The target is a bacterial protein containing a DUF6883 domain, and the sequence used here may be just one domain of it. The binding site spans a helix, a neighboring stretch of strands and the loops beside them.

Target sequence: MQLPNASAAIVDRAKLTDYCLNPEHPRGRHKARVFAAVLGLGPADADMLQRALIEAAQDYEAVPTGTNAFGELYTIDFPLSGPRGRATIRSNWIAPRGEKRPRFVTCYLREAESSTRLS

Starting nanobody (VHH): QVQLQESGGGLVQPGSSLRLSCAASGFLFEYHNMHWVRQAPGKGPEWVSIIEAFSGKTNYATSVKGRFSISRDNPSKTLYLQMNSLRPEDSAVYYCARERFAAREASVEELFRNYRGQGTQVTVSS

Computed backbone of the complex, before any changes:
């Protein structure tokens, strides 16, 4: 399914600069350092990542992952290329109760699944 | 706002060369894979060429491979298509197209939806 009201999605730039792409963040630093190592993206690339997330919210399937006290939760996986390579990004979203616009929560590189063919 | 403006088309004889330009503004040009697509009268759109944002890797439709060369200049936000050994079947309106972020493979229809200019007419006739 698509994220509800995806064209109006909110991506707070500060979540990208201060957490997702911040290699010195106490809790997020490992994932942020993977952005740099695999894609070559850092805090200076926040505008690019913000626009990619807004595009992905409109273009890719949103998978419901449950609900919490604040709203309905979704995951959107999408490919992204950067200066050092290409990877799949997992992004987490919330559709808050009492609000029309879905909100970006966080994102990180999805751990690669095995590419072994079974046939 | 995103803007793409194609230029450099014209009426030429078979075997001639033309160089198309695409001036881009209003977006992070250097982060996007860029394409040329074309549409002849009464036909659906046809993908022509790609140049990748970071690697600079290029690819071409088999109908133009060896005759056309795509390039880009990121500082001037300009995309080019050098067309050599033109044939009557190359006659079409040519559009540059921006590939969206997060795209793994853009369909011709998605590229055609995202082009922004009026295109530039190339007519190859004897």
């Amino acid at each position: 399914m698509q994220l509800p009201n995806a064209s109006a999605a909110i991506v707070d730039r500060a979540k990208l600069t201060d957490y997702c792409l911040n290699p010195e963040h106490p809790r997020g630093r490992h994932k942020a350092r993977v952005f740099a190592a695999v894609l070559g993206l850092g805090p200076a690339d926040a505008d690019m990542l913000q626009r990619a997330l807004i595009e992905a919210a409109q273009d890719y399937e949103a998978v419901p992952t449950g609900t919490n006290a604040f709203g309905e939760l979704y995951t959107i996986d999408f490919p992204l290329s950067g200066p050092r390579g290409r990877a799949t990004i997992r992004s987490n979203w919330i559709a808050p109760r009492g609000e029309k616009r879905p909100r970006f929560v966080t994102c990180y590189l999805r751990e690669a699944e095995s590419s072994t063919r079974l046939s | 706002q995103v803007q793409l403006q194609e230029s450099g088309g014209g009426l030429v004889q078979p075997g001639s060369s033309l160089r198309l330009s695409c001036a881009a503004s209003g977006f992070l040009f250097e982060y996007h894979n860029m394409h040329w697509v074309r549409q002849a009268p009464g036909k659906g759109p046809e993908w022509v060429s790609i140049i990748e944002a970071f690697s600079g890797k290029t690819n071409y439709a088999t109908s133009v491979k060896g005759r056309f060369s795509i390039s880009r200049d990121n500082p001037s936000k300009t995309l080019y298509l050098q067309m050599n050994s033109l044939r009557p079947e190359d006659s079409a309106v040519y559009y540059c197209a921006r590939e969206r972020f997060a795209a793994r493979e853009a369909s011709v229809e998605e590229l055609f939806r995202n082009y922004r200019g009026q295109g530039t007419q190339v007519t190859v006739s004897s």

All structures and outcomes here are computed predictions, not laboratory measurements. Residues are numbered sequentially along each chain, without an antibody numbering scheme.

At the start, the nanobody's CDR1 loop sits near target Asp45, Met48 and Arg51, while CDR2 meets Ser81, Gly82 and Pro83. CDR3 follows the target helix past Glu55 and Asp59 to Tyr60. Each variant is made from, and compared with, the best design so far, called the parent.

The first variant changes leucine 28 to methionine and histidine 32 to valine, both in CDR1. It ranks higher and becomes the parent. Met28 keeps leucine's packing against target Met48 and Arg51 and also reaches Asp47, while Val32 gives up histidine's faint contact with target Glu55. The mutations arrive together, so neither can take the credit alone.

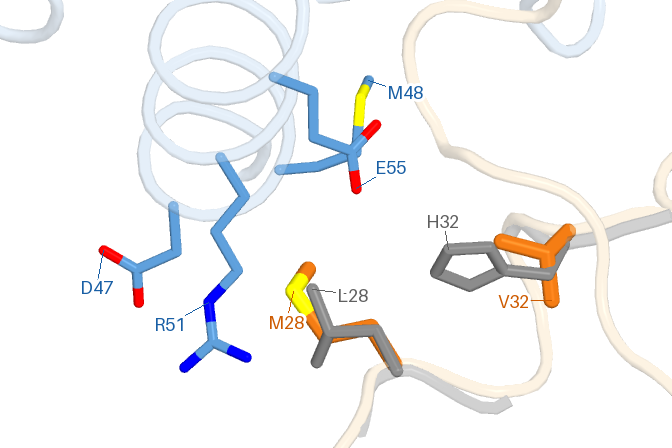
Leucine 28 to methionine and histidine 32 to valine, with old side chains gray, new ones orange, and target Asp47, Met48, Arg51 and Glu55 blue. The close-ups each come from a single predicted structure, whose polar contacts are dashed; a bond that most other predictions lack is treated as absent in the text.

Next come tyrosine 31 to aspartate in CDR1 and, in CDR3, arginine 98 to glycine, arginine 100 to serine and alanine 102 to arginine. The calculation strongly disfavors this variant and cannot place it reliably. In the parent, Tyr31 hydrogen-bonds to target Asp45, and Arg98 and Arg100 form salt bridges with target Glu55 and Asp59. Charge repulsion near Asp45, lost bridges and crowding at position 102 are all plausible causes.

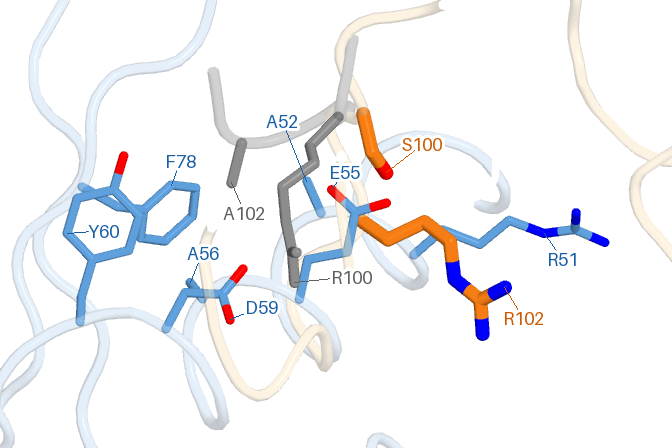
Alanine 102 to arginine and arginine 100 to serine, laid onto the parent's pose near target Glu55, Asp59, Tyr60 and Phe78.

Changing phenylalanine 101 to leucine, in CDR3, brings a predicted gain and is carried forward. Like the ring it replaces, leucine lies against target Met48, Arg51, Ala52 and Glu55, with a backbone hydrogen bond to Glu55. Nearby, Glu55 switches its salt bridge from binder Arg98 to Arg100. The smaller hydrophobic side chain may let the loop settle more comfortably on the helix.

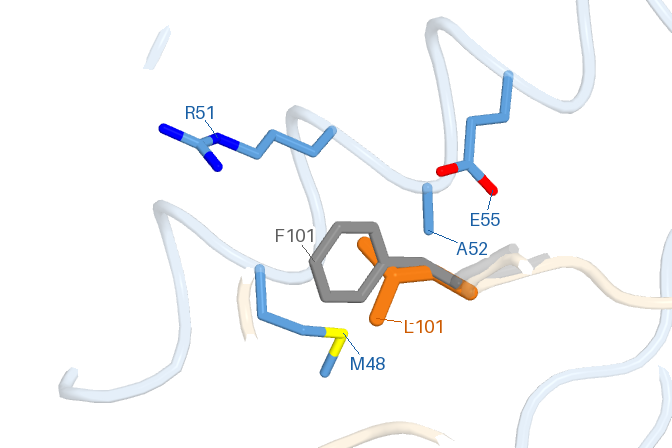
Phenylalanine 101 to leucine beside target Met48, Arg51, Ala52 and Glu55.

With tyrosine 31 to lysine and leucine 101 to isoleucine, predicted affinity is far lower, and no dependable pose emerges. Lysine removes the ring that rests on target Met48 and the hydroxyl suited to bonding with Asp45. Isoleucine branches closer to the backbone than leucine and may fit the helix poorly. Either mutation could be responsible.

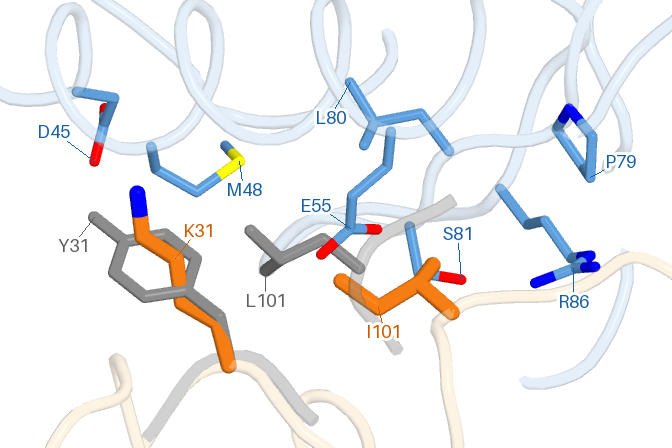
Leucine 101 to isoleucine and tyrosine 31 to lysine, overlaid on the parent's pose with target Asp45, Met48 and Glu55.

Returning methionine 28 to leucine leaves the ranking about level, so the parent keeps methionine. The contact with target Asp47 disappears, while packing on Met48 and Arg51 remains. That extra reach apparently adds little, and either hydrophobic side chain serves here.

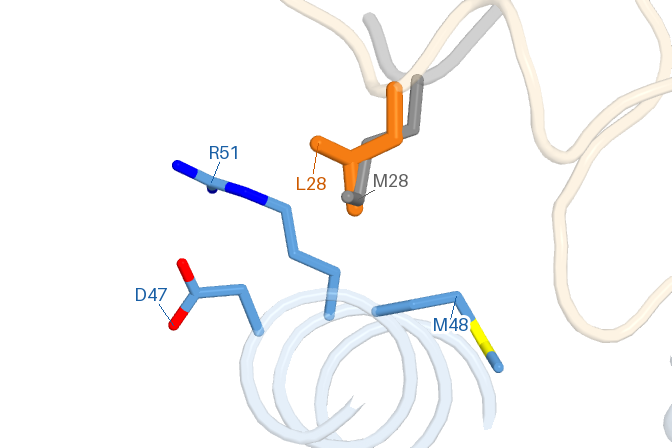
Methionine 28 to leucine beside target Asp47, Met48 and Arg51.

A variant spanning all three CDRs changes phenylalanine 27 to aspartate, serine 55 to leucine, alanine 102 to tyrosine and alanine 103 to valine. It ranks lower. From previously unengaged positions, Asp27 forms a salt bridge with target Arg51 and Leu55 grazes Pro83. Tyr102 spreads over the helix end and hydrogen-bonds to target Asp59, but lacks alanine's backbone bonds to Glu55 and Tyr60.

Val103 trades a backbone bond to target Arg86 for bonds to Tyr60 and Pro79 and packs along the strand, while binder Arg104 stops resting on Tyr60. The added contacts may not repay the disturbance to the loop's backbone.

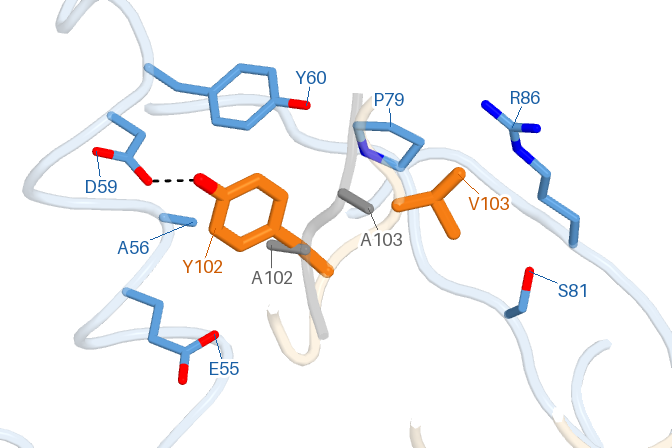
Alanine 102 to tyrosine and alanine 103 to valine among target Glu55, Asp59, Tyr60, Pro79 and Arg86.

Reverting valine 32 to histidine makes no appreciable difference to predicted affinity, and valine stays. Neither residue holds a lasting contact with the target, although binder Arg100 loses its salt bridge to target Glu55. Both mutations of the first variant have now been undone separately at little cost, leaving that earlier gain unexplained.

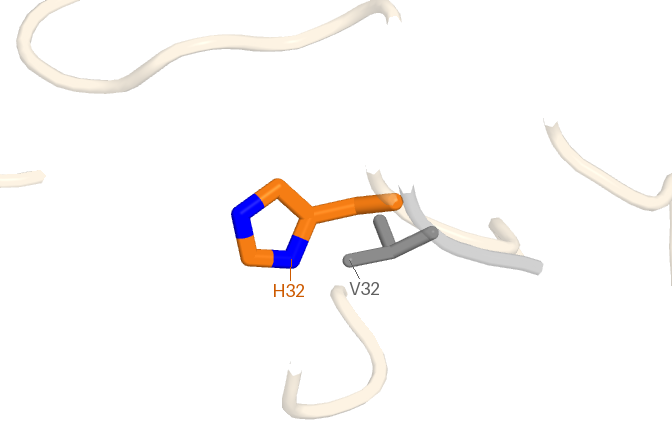
Valine 32 to histidine, with no target residue near enough to draw.

Pairing serine 55 to threonine with arginine 100 to phenylalanine is predicted to destabilize the complex greatly. Position 55 stays clear of the target, which points suspicion toward position 100. Phenylalanine packs against target Glu55 and Asp59, where arginine forms salt bridges. Covering these carboxylates with a nonpolar ring could strip away their water without compensation.

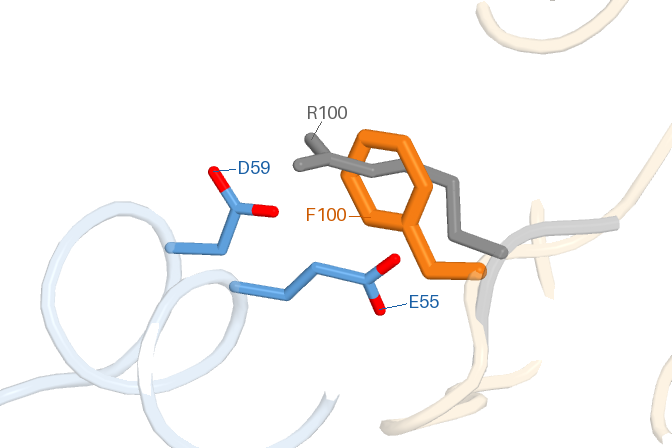
Arginine 100 to phenylalanine beside target Glu55 and Asp59.

Another variant combines methionine 28 to leucine with three CDR3 mutations: arginine 100 to proline, phenylalanine 112 to methionine and asparagine 114 to lysine. The calculation favors it, and all four pass into the new parent. Leu28 again covers target Met48 and Arg51 without reaching Asp47. Pro100 gives up the salt bridges and only brushes target Glu55, Lys114 gains a marginal contact with Asp59, and position 112 remains off the interface.

These contacts do not explain the gain. Proline may stiffen CDR3 in a useful shape, though its effect is not isolated. Evidently, a design can rank well without salt bridges from position 100.

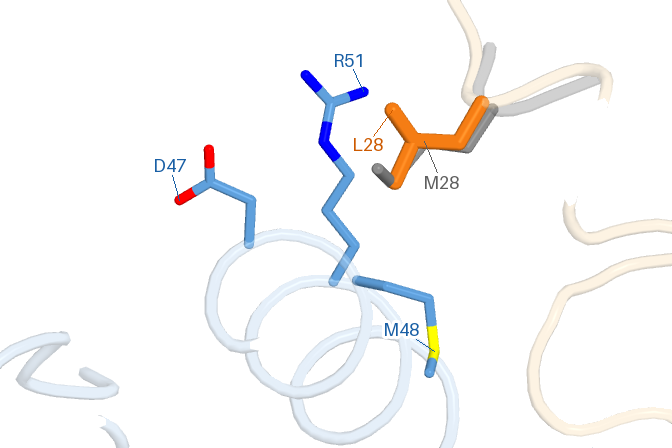
Methionine 28 to leucine, shown with target Asp47, Met48 and Arg51.

Changing phenylalanine 54 to methionine, alanine 102 to glutamate, lysine 114 to tyrosine and tyrosine 115 to asparagine gives a large predicted loss, with no trustworthy pose. In the parent, Phe54 of CDR2 covers target Ser81, Gly82 and Pro83, while Lys114 and Tyr115 only skim Asp59. Losing the flat ring at 54 may hurt, as may placing Glu102 beside the target's acidic Glu55 and Asp59.

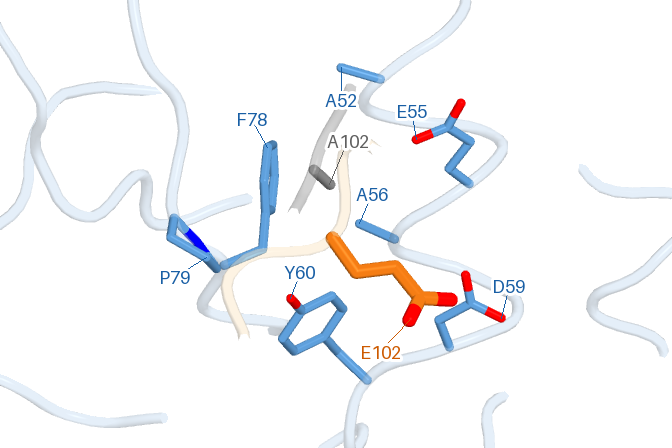
Alanine 102 to glutamate, laid onto the parent's pose near target Glu55, Asp59, Tyr60 and Phe78.

The next variant carries phenylalanine 54 to isoleucine, leucine 101 to methionine, alanine 102 to arginine and alanine 103 to leucine. It ranks far lower, and its placement is uncertain. Besides removing the CDR2 ring, it rewrites the CDR3 segment that makes backbone hydrogen bonds to target Glu55, Tyr60 and Arg86. Longer side chains might keep that backbone from approaching closely.

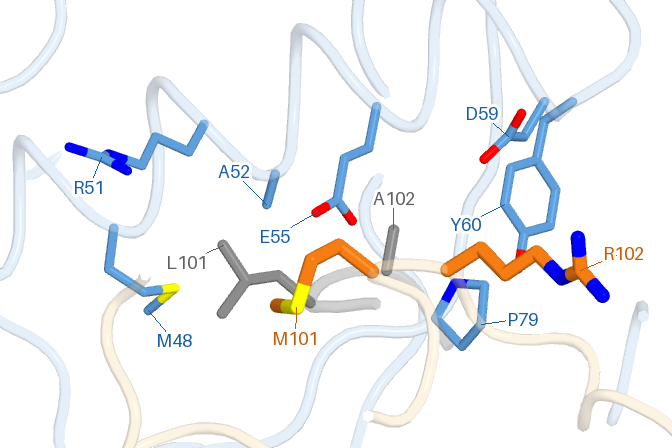
Leucine 101 to methionine and alanine 102 to arginine, overlaid on the parent's pose with target Met48, Arg51, Glu55 and Tyr60.

Together, leucine 28 to tryptophan, tyrosine 31 to valine, arginine 98 to histidine and alanine 103 to methionine are heavily disfavored by the calculation. The nanobody shifts: Trp28 leaves target Arg51 and takes over Tyr31's hydrogen bond to Asp45, while Val31 moves to Ser81. His98, like the arginine, hardly meets target Glu55.

Met103 packs along the strand, exchanging the backbone bond to target Arg86 for bonds to Tyr60 and Pro79. The binder's N-terminus and Phe27 pick up contacts on the helix, but Phe54 loses its whole patch, which suggests a poor trade.

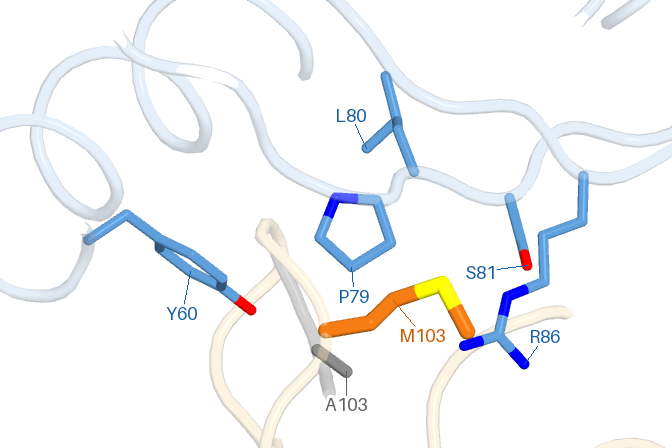
Alanine 103 to methionine beside target Tyr60, Pro79, Leu80, Ser81 and Arg86.

With phenylalanine 27 to leucine, phenylalanine 54 to leucine, proline 100 to leucine and tyrosine 115 to phenylalanine, predicted affinity is much lower and the pose is unresolved. Of the replaced residues, only Phe54 makes substantial contact in the parent, against target Ser81 through Pro83. Its loss is a reasonable suspect, although removing proline could also loosen CDR3.

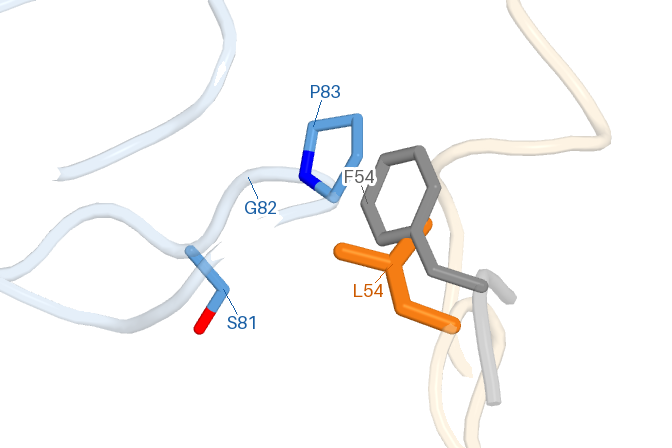
Phenylalanine 54 to leucine beside target Ser81, Gly82 and Pro83.

Another combination changes tyrosine 31 to methionine, phenylalanine 54 to leucine, alanine 103 to glutamate and arginine 104 to histidine. The predicted loss is large, and the nanobody finds no convincing position. The aromatic rings facing target Met48 and Gly82 are both gone. So are the parent's Ala103, which hydrogen-bonds to target Arg86, and Arg104, which bonds to Tyr60 and the backbone of Asp59. The individual costs cannot be separated.

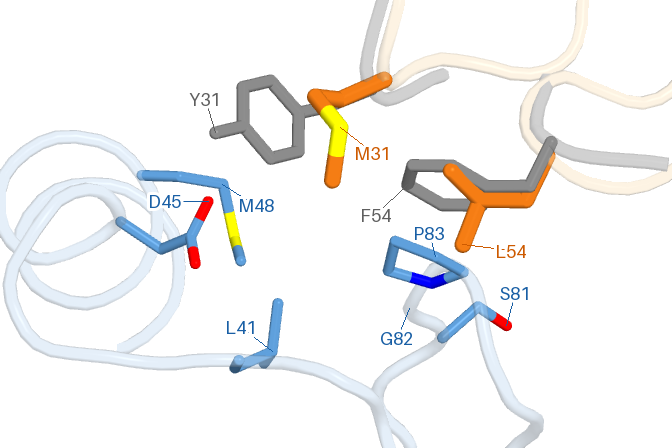
Phenylalanine 54 to leucine and tyrosine 31 to methionine, laid onto the parent's pose near target Asp45, Met48, Ser81, Gly82 and Pro83.

Changing proline 100 to arginine along with serine 107 to asparagine is predicted to destabilize the complex. Arg100 regains its packing on target Glu55 and its salt bridge with Asp59, but binder Arg104 loses its hydrogen bond to the Asp59 backbone. Position 107 makes no sustained contact either way. This fits the idea that proline helps through loop shape, though an effect of Asn107 cannot be excluded.

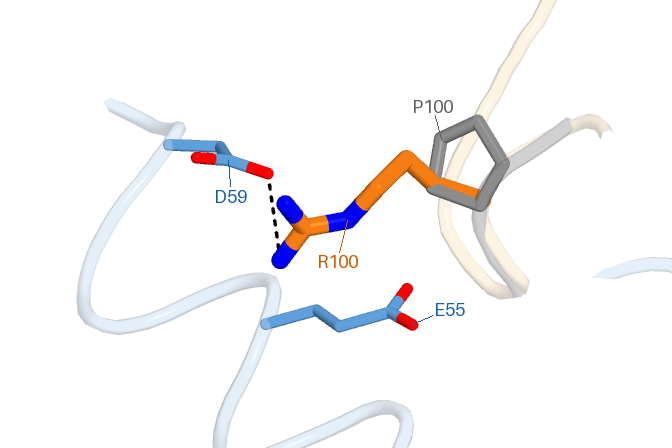
Proline 100 to arginine beside target Glu55 and Asp59.

The best design overall is therefore the variant that introduces Pro100. It differs from the start by histidine 32 to valine, arginine 100 to proline, phenylalanine 101 to leucine, phenylalanine 112 to methionine and asparagine 114 to lysine. It ranks far higher than the start, and its interface is predicted with moderate confidence.

Final sequence: QVQLQESGGGLVQPGSSLRLSCAASGFLFEYVNMHWVRQAPGKGPEWVSIIEAFSGKTNYATSVKGRFSISRDNPSKTLYLQMNSLRPEDSAVYYCAREPLAAREASVEELMRKYRGQGTQVTVSS

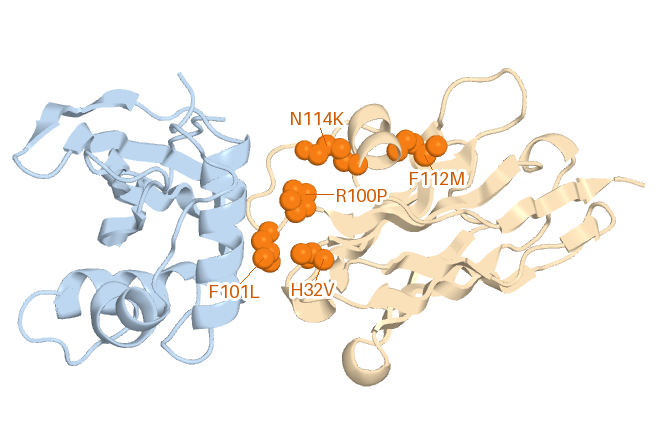
The final complex, with the target pale blue, the binder pale orange and side chains that differ from the start as orange spheres.

Against this target, the predictions favor a compact CDR3 segment whose backbone can hydrogen-bond to target Glu55, Tyr60 and Arg86. Leucine at binder position 101, lying on the helix, is the best-supported choice, since it outranks phenylalanine as a lone mutation. Small alanines follow at 102 and 103, then Arg104, which reaches the backbone of target Asp59. Proline appears to suit position 100 despite making little contact.

Around this core, the favored designs have leucine or methionine at 28 against target Met48 and Arg51, tyrosine at 31 for Asp45 and Met48, and phenylalanine at 54 over Ser81 through Pro83. The predictions argue against removing those rings, enlarging the alanines or setting phenylalanine at 100 against the acidic end of the helix, although each warning rests on mutations made in combination. Extra contacts are a poor guide here when they displace existing packing or backbone hydrogen bonds.